The binder covers a surface of an AsnC family transcriptional regulator from Jannaschia helgolandensis, made up of a helix, an exposed strand and the adjoining loops.

Target: MDHNIDETDRRILRQLQTDTTPSLDALAERVSLSRNACWRRIRRLEEAGVIRERVAHLDAARLGLGLSVLILIRVGAHDPSWLAKFQTVVAAMPEIQGAHRMTGDLDYVLRVRVRDVADYDRFYKALISRVQMADISASFVMEDIKDTTALPI

Starting binder: NLPEEVGKELIEEVIEKLENDPLTTVEAIQLVIDLWRTLKALGSELAAKVKFRVRSIFDPNGDPDSPDSYILVEFVGDDDEERTFRLPQ

A model of the two together, with the target as the first chain:
Amino acid sequence: MDHNIDETDRRILRQLQTDTTPSLDALAERVSLSRNACWRRIRRLEEAGVIRERVAHLDAARLGLGLSVLILIRVGAHDPSWLAKFQTVVAAMPEIQGAHRMTGDLDYVLRVRVRDVADYDRFYKALISRVQMADISASFVMEDIKDTTALPI
Amino acid sequence: NLPEEVGKELIEEVIEKLENDPLTTVEAIQLVIDLWRTLKALGSELAAKVKFRVRSIFDPNGDPDSPDSYILVEFVGDDDEERTFRLPQ
């Protein structure tokens, strides 16, 4: 993290990570800066990579992507050849929103978003046809208690 | 009370179908998801007790067509007892 982030920068970041619809003028007013000072801080934060990208967050249910699945994976042979193939397959499948190597008894967890159970089955069959695994456990997300991209800054 | 009584009957019906009906994997998963959603809509506390997981078991060669490869549905209803139902891949 860039250690040049002051409290005014943090106020800007807190606003931007939750809502980017206000104009630059409105944002600047909210953080007690001139338009130009606010713009310069944002540009610096982008150039430093603190603001990685600006994207719209979409409502998955309204887009027909109603099913979220956590897939827990254990591999039998965890050699570099397998890992390279796994990384390639994960990168190619847009249903996989996250893939994380785990400590402990599990090897990986996948965060998956699909339309419904039939679509999950299609995705699952595509996954297992491309990568060999010893054990796969799928748990289906039934309720979102909290689901945010906001960092605790 | 009526939501809890209806909820227990629904759980029993799902267990019976998982045990006795020739379900595809999609049908089995959908059945349990629909059960959970129905319990939640009824306001039944049994929604918090119902759990399920789908586990894929592969033979050592990873061949999904092998008779040693299958799917388990692991289900917990209202009695806290885990039941397993075997399905083909």
């Amino acid at each position: 993290m860039d250690h040049n982030i002051d409290e005014t920068d943090r106020r800007i970041l807190r606003q931007l990570q939750t809502d980017t619809t206000p104009s630059l003028d409105a944002l600047a007013e909210r953080v007690s800066l001139s338009r130009n000072a606010c713009w310069r801080r944002i540009r610096r934060l982008e150039e430093a990579g603190v603001i990685r990208e600006r994207v719209a967050h979409l409502d998955a249910a309204r887009l027909g992507l109603g099913l979220s699945v956590l897939i827990l994976i254990r591999v039998g042979a965890h050699d570099p050849s397998w890992l390279a193939k796994f990384q390639t397959v994960v990168a190619a499948m847009p249903e996989i929103q996250g893939a994380h190597r785990m400590t402990g008894d599990l090897d990986y967890v996948l965060r998956v978003r699909v339309r419904d159970v039939a679509d999950y089955d299609r995705f699952y069959k595509a996954l297992i046809s491309r990568v060999q695994m010893a054990d796969i456990s799928a748990s289906f997300v039934m309720e979102d208690i909290k689901d945010t991209t906001a960092l605790p800054i | 009370n009526l939501p809890e009584e209806v909820g227990k009957e629904l759980i029993e019906e799902v267990i019976e179908k998982l045990e006795n009906d020739p379900l595809t994997t999609v049908e089995a998963i959908q059945l349990v998801i629909d059960l959970w959603r129905t319990l939640k809509a009824l306001g039944s506390e049994l929604a918090a007790k119902v759990k399920f997981r789908v586990r894929s078991i592969f033979d050592p060669n990873g061949d999904p067509d092998s008779p040693d490869s299958y799917i388990l549905v692991e289900f917990v209803g209202d009695d806290d007892e885990e039941r397993t139902f075997r399905l083909p891949q």

The binder's first strand pairs with the target's at I136 and A138, while its second helix lies against target V117, F140 and M142. All structures and binding outcomes here are computed, not measured in a laboratory. Each candidate mutates the parent sequence, the best design so far, and is compared with it.

## Candidate 1

Q: Are I to Y at position 33 and N to T at position 61 deleterious to binding?

A: No, they are predicted to be neutral. Helix residue 33 trades packing on target M142 for packing on target L67 and a hydrogen bond to the backbone of V141. Loop residue 61 gains a backbone hydrogen bond to target Q132. New contacts need not bring a net gain, and the parent stays.

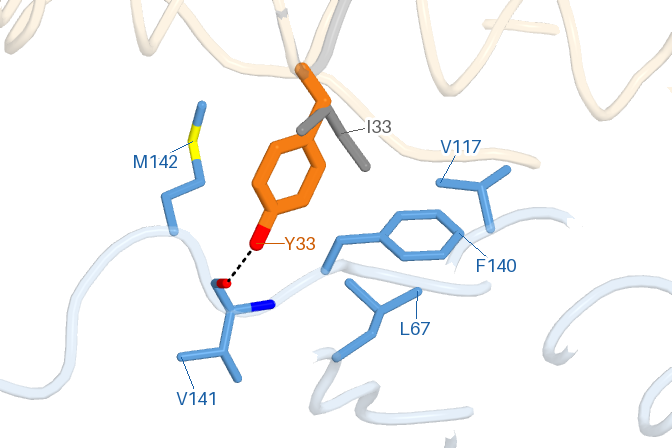
I to Y at position 33 near target L67, V141 and M142, with the old side chain gray, the new one orange and target residues blue. In every panel, a dashed line is a polar contact in that particular model; only those that persist from model to model count as bonds in the text.

## Candidate 2

Q: How would you describe the impact of R to S at position 53?

A: Negligible, by prediction. Arginine on this strand packs against target S137, whereas serine only grazes it. That packing seems dispensable, and the parent stands.

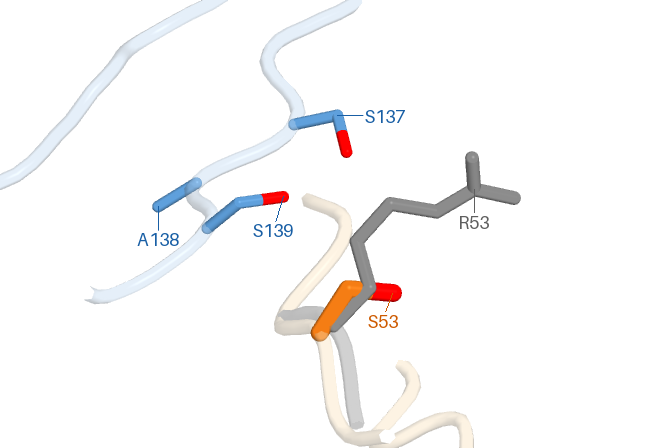
R to S at position 53, beside target S137, A138 and S139.

## Candidate 3

Q: Could you say whether S to E at position 56 is favourable?

A: It is modelled as neither favourable nor harmful. Like serine, glutamate packs on and hydrogen-bonds to target Y124, and its backbone still pairs with target I136. We keep the parent.

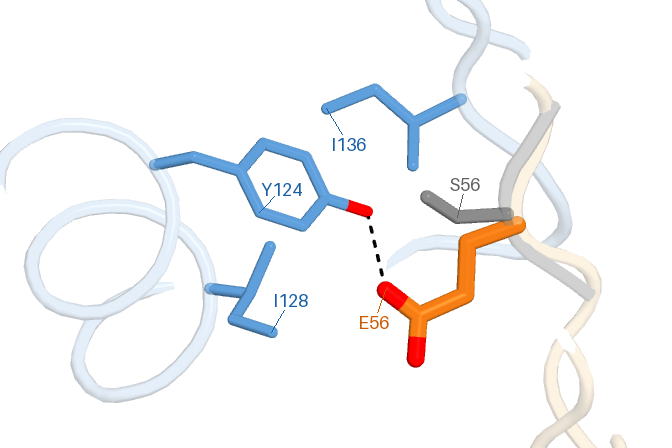
S to E at position 56, with target Y124, I128 and I136.

## Candidate 4

Q: Any binding benefit from R to K at position 37 and P to V at position 64?

A: No predicted benefit, no harm. Helix residue 37 loses a marginal touch on target M142, and in the loop valine replaces proline's nonpolar contact with target I128. Neither is carried forward.

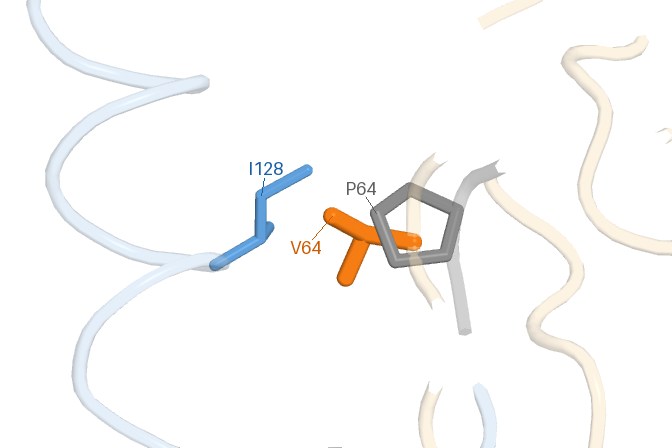
P to V at position 64, against target I128.

## Candidate 5

Q: Are N to S at position 61 and Q to R at position 89 deleterious?

A: No, neutral in the model. Residue 61 still just brushes target Q132. The terminal residue loses its hydrogen bond to target Y124, which therefore appears inessential. The parent remains.

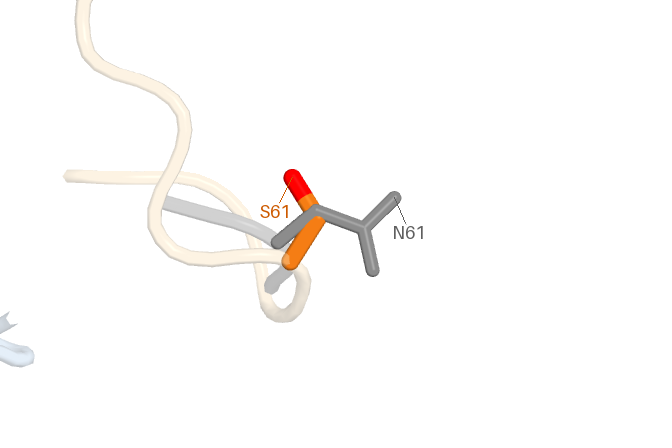
N to S at position 61, with no target residue close enough to draw.

## Candidate 6

Q: What is the impact of G to S at position 7?

A: Most likely negligible, as predicted. This position in the first helix makes no lasting target contact with either residue, and the parent is unchanged.

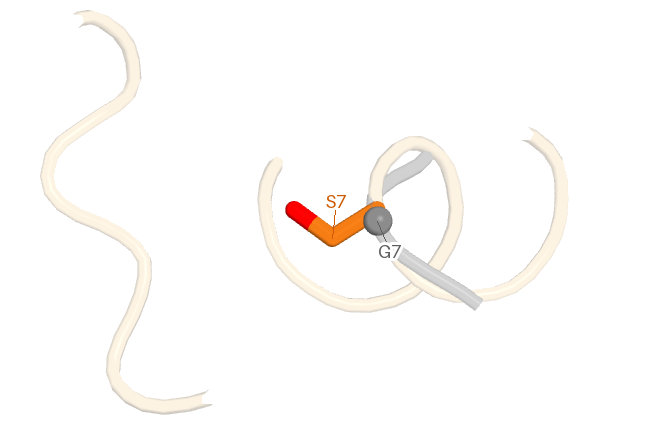
G to S at position 7, with no target residue near enough to show.

## Candidate 7

Q: Are Q to L at position 30 and I to T at position 71 favourable?

A: The prediction is neutral. Leucine turns the helix's faint contact with target V117 into nonpolar packing, while residue 71, on the second strand, still skims target Y124. Packing is lost at binder V26, V54 and S56, perhaps offsetting the gain. Both mutations are dropped.

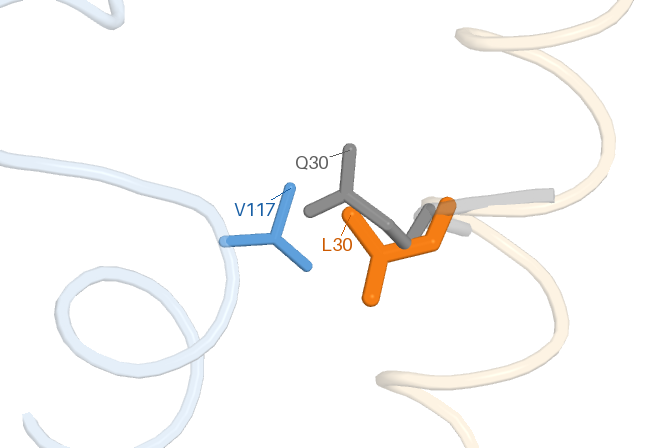
Q to L at position 30, next to target V117.

## Candidate 8

Q: Any benefit from S to D at position 56?

A: None; it is a predicted liability, so the parent stays. Contacts with target Y124 and I136 persist and do not explain the loss. Since glutamate is tolerated, charge alone is an unlikely cause. Aspartate's shorter side chain and poor strand propensity may matter.

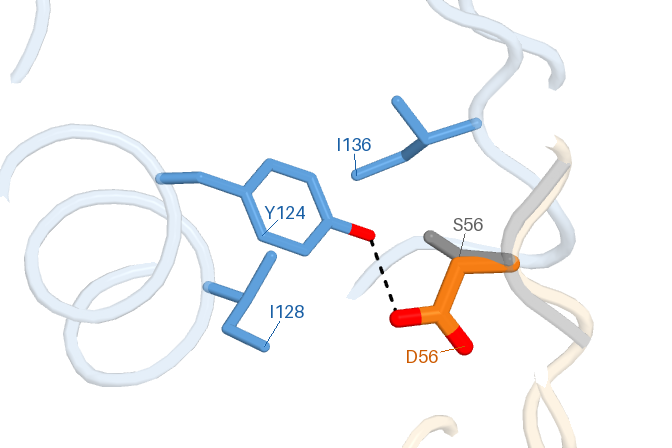
S to D at position 56, with target Y124, I128 and I136.

## Candidate 9

Q: Is I to A at position 29 deleterious?

A: No, it is computed to be neutral. Alanine keeps contact with target F140 but no longer reaches V117 or Y120. Added contacts along the binder's strand may compensate. The parent is retained.

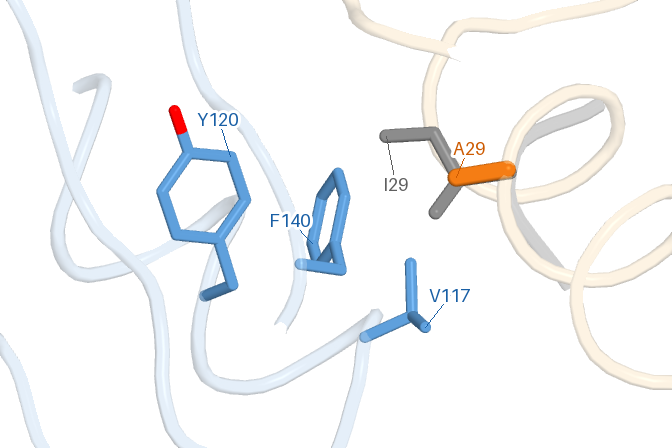
I to A at position 29, facing target V117, Y120 and F140.

## Candidate 10

Q: How would you describe the impact of I to Q at position 71?

A: Positive, the model predicts. Isoleucine hardly reaches target Y124, whereas glutamine packs against it. Its longer, flexible side chain plausibly spans a gap that branched isoleucine and threonine cannot. This becomes the parent sequence.

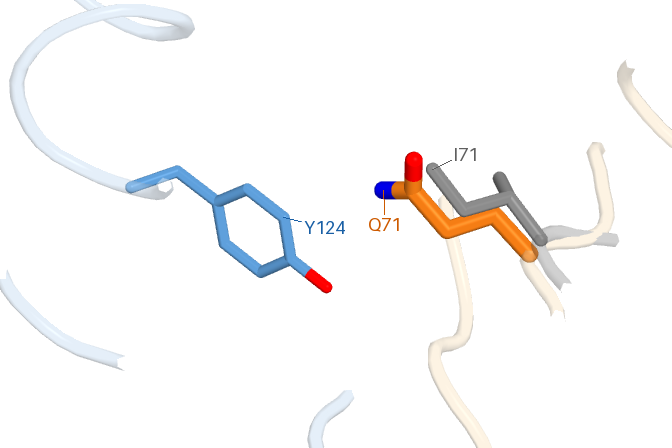
I to Q at position 71, beside target Y124.

## Candidate 11

Q: Could you say whether V to I at position 26 and R to V at position 55 are favourable?

A: They are predicted neither to help nor to hurt. In the helix, isoleucine covers target V117, A118 and D121 as valine does. Strand residue 55 gives up its salt bridge to target D135, with no evident cost in this pairing. Neither is kept.

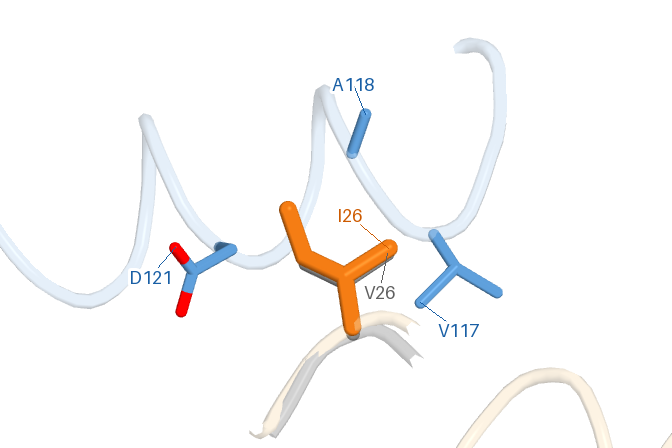
V to I at position 26, against target V117, A118 and D121.

## Candidate 12

Q: Any benefit from V to A at position 32 and V to L at position 73?

A: Yes, a predicted benefit. Neither position, in the second helix and second strand respectively, holds a target contact before or after. Binder I33 gains packing on target F140, so repacking within the binder may adjust the helix. We cannot separate the two mutations, and both enter the parent.

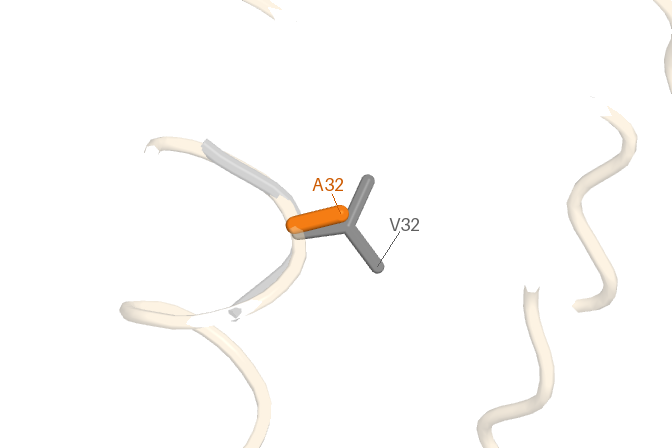
V to A at position 32, with no target residue close enough to draw.

## Candidate 13

Q: Are R to Q at position 55 and S to A at position 56 deleterious?

A: Yes, deleterious by prediction. Glutamine loses the salt bridge to target D135. Alanine preserves strand pairing and packing but cannot hydrogen-bond to target Y124. Candidate 11 tolerates losing the salt bridge, which casts suspicion on position 56, though neither mutation is isolated and contacts with target F140, M133 and Q132 also disappear. The parent stays.

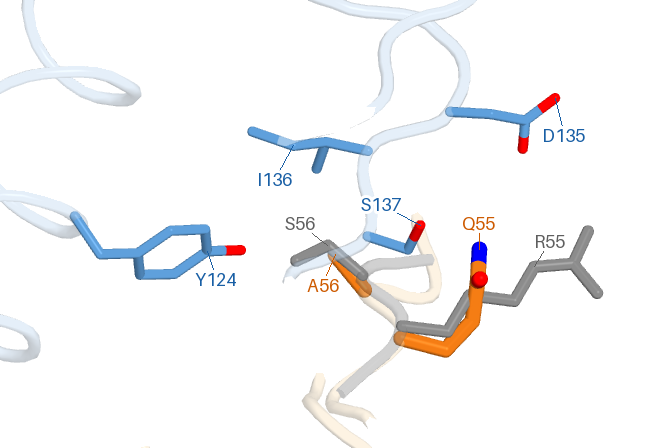
S to A at position 56 and R to Q at position 55, with target Y124, D135, I136 and S137.

## Candidate 14

Q: What is the impact of V to K at position 54 and P to W at position 64?

A: Positive in the model. Strand residue 54 leaves target F140 but keeps its backbone pairing with A138. Lysine's long chain lies against target Y120 and Y124, and it hydrogen-bonds to Y120. Tryptophan's broad ring extends the loop's contact from target I128 to S129. Either or both could account for the gain, and both join the parent.

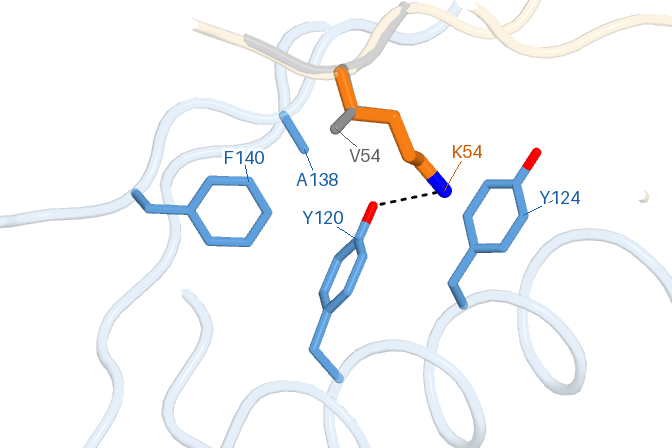
V to K at position 54, among target Y120, Y124, A138 and F140.

## Candidate 15

Q: Are V to F at position 26 and K to Y at position 40 favourable?

A: No, they are predicted to be strongly unfavourable. Phenylalanine loses contact with target D121 and may be too bulky where isoleucine fits. Farther along the helix, tyrosine replaces the salt bridge to target E143 with a hydrogen bond, and binder W36 loses its packing on E143. Either mutation may be responsible, and neither is kept.

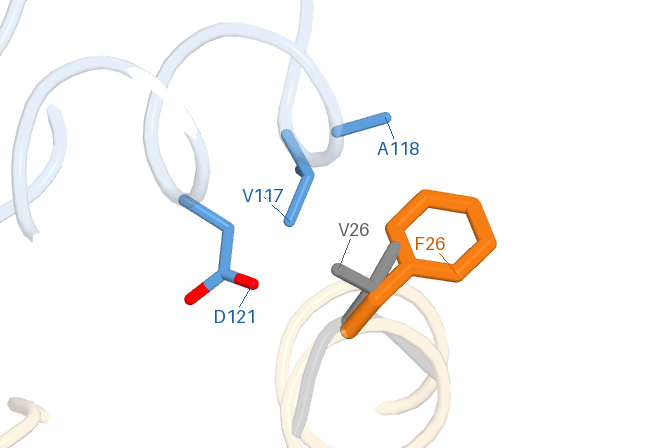
V to F at position 26, near target V117, A118 and D121.

## What this target wants

Candidate 14 is the best overall, with a confidently modelled interface and far better predicted binding than the start. It carries A32, K54, W64, Q71 and L73.

Final binder: NLPEEVGKELIEEVIEKLENDPLTTVEAIQLAIDLWRTLKALGSELAAKVKFRKRSIFDPNGDWDSPDSYQLLEFVGDDDEERTFRLPQ

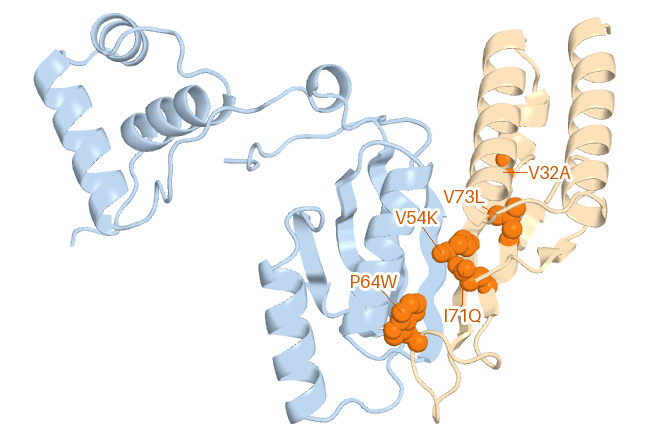
The final complex, with the target pale blue, the binder pale orange and side chains that differ from the start as orange spheres.

The predictions favor a binder strand paired, through positions 54, 56 and 58, with target A138, I136 and A134. Around target Y120 and Y124, they favor long side chains with polar tips, K54 and Q71, and a hydrogen-bonding serine or glutamate at 56. Aromatic F58 and W64 cover target I128, and F52 covers F140.

On the binder's helix, the favored design has a modest branched residue at 26, nonpolar I29, I33 and W36 across target V117, F140 and M142, and positive K40 opposite E143. A32 with L73 helps from outside the interface.

The predictions argue against aspartate at 56, glutamine at 55 combined with alanine at 56, and especially phenylalanine at 26 combined with tyrosine at 40.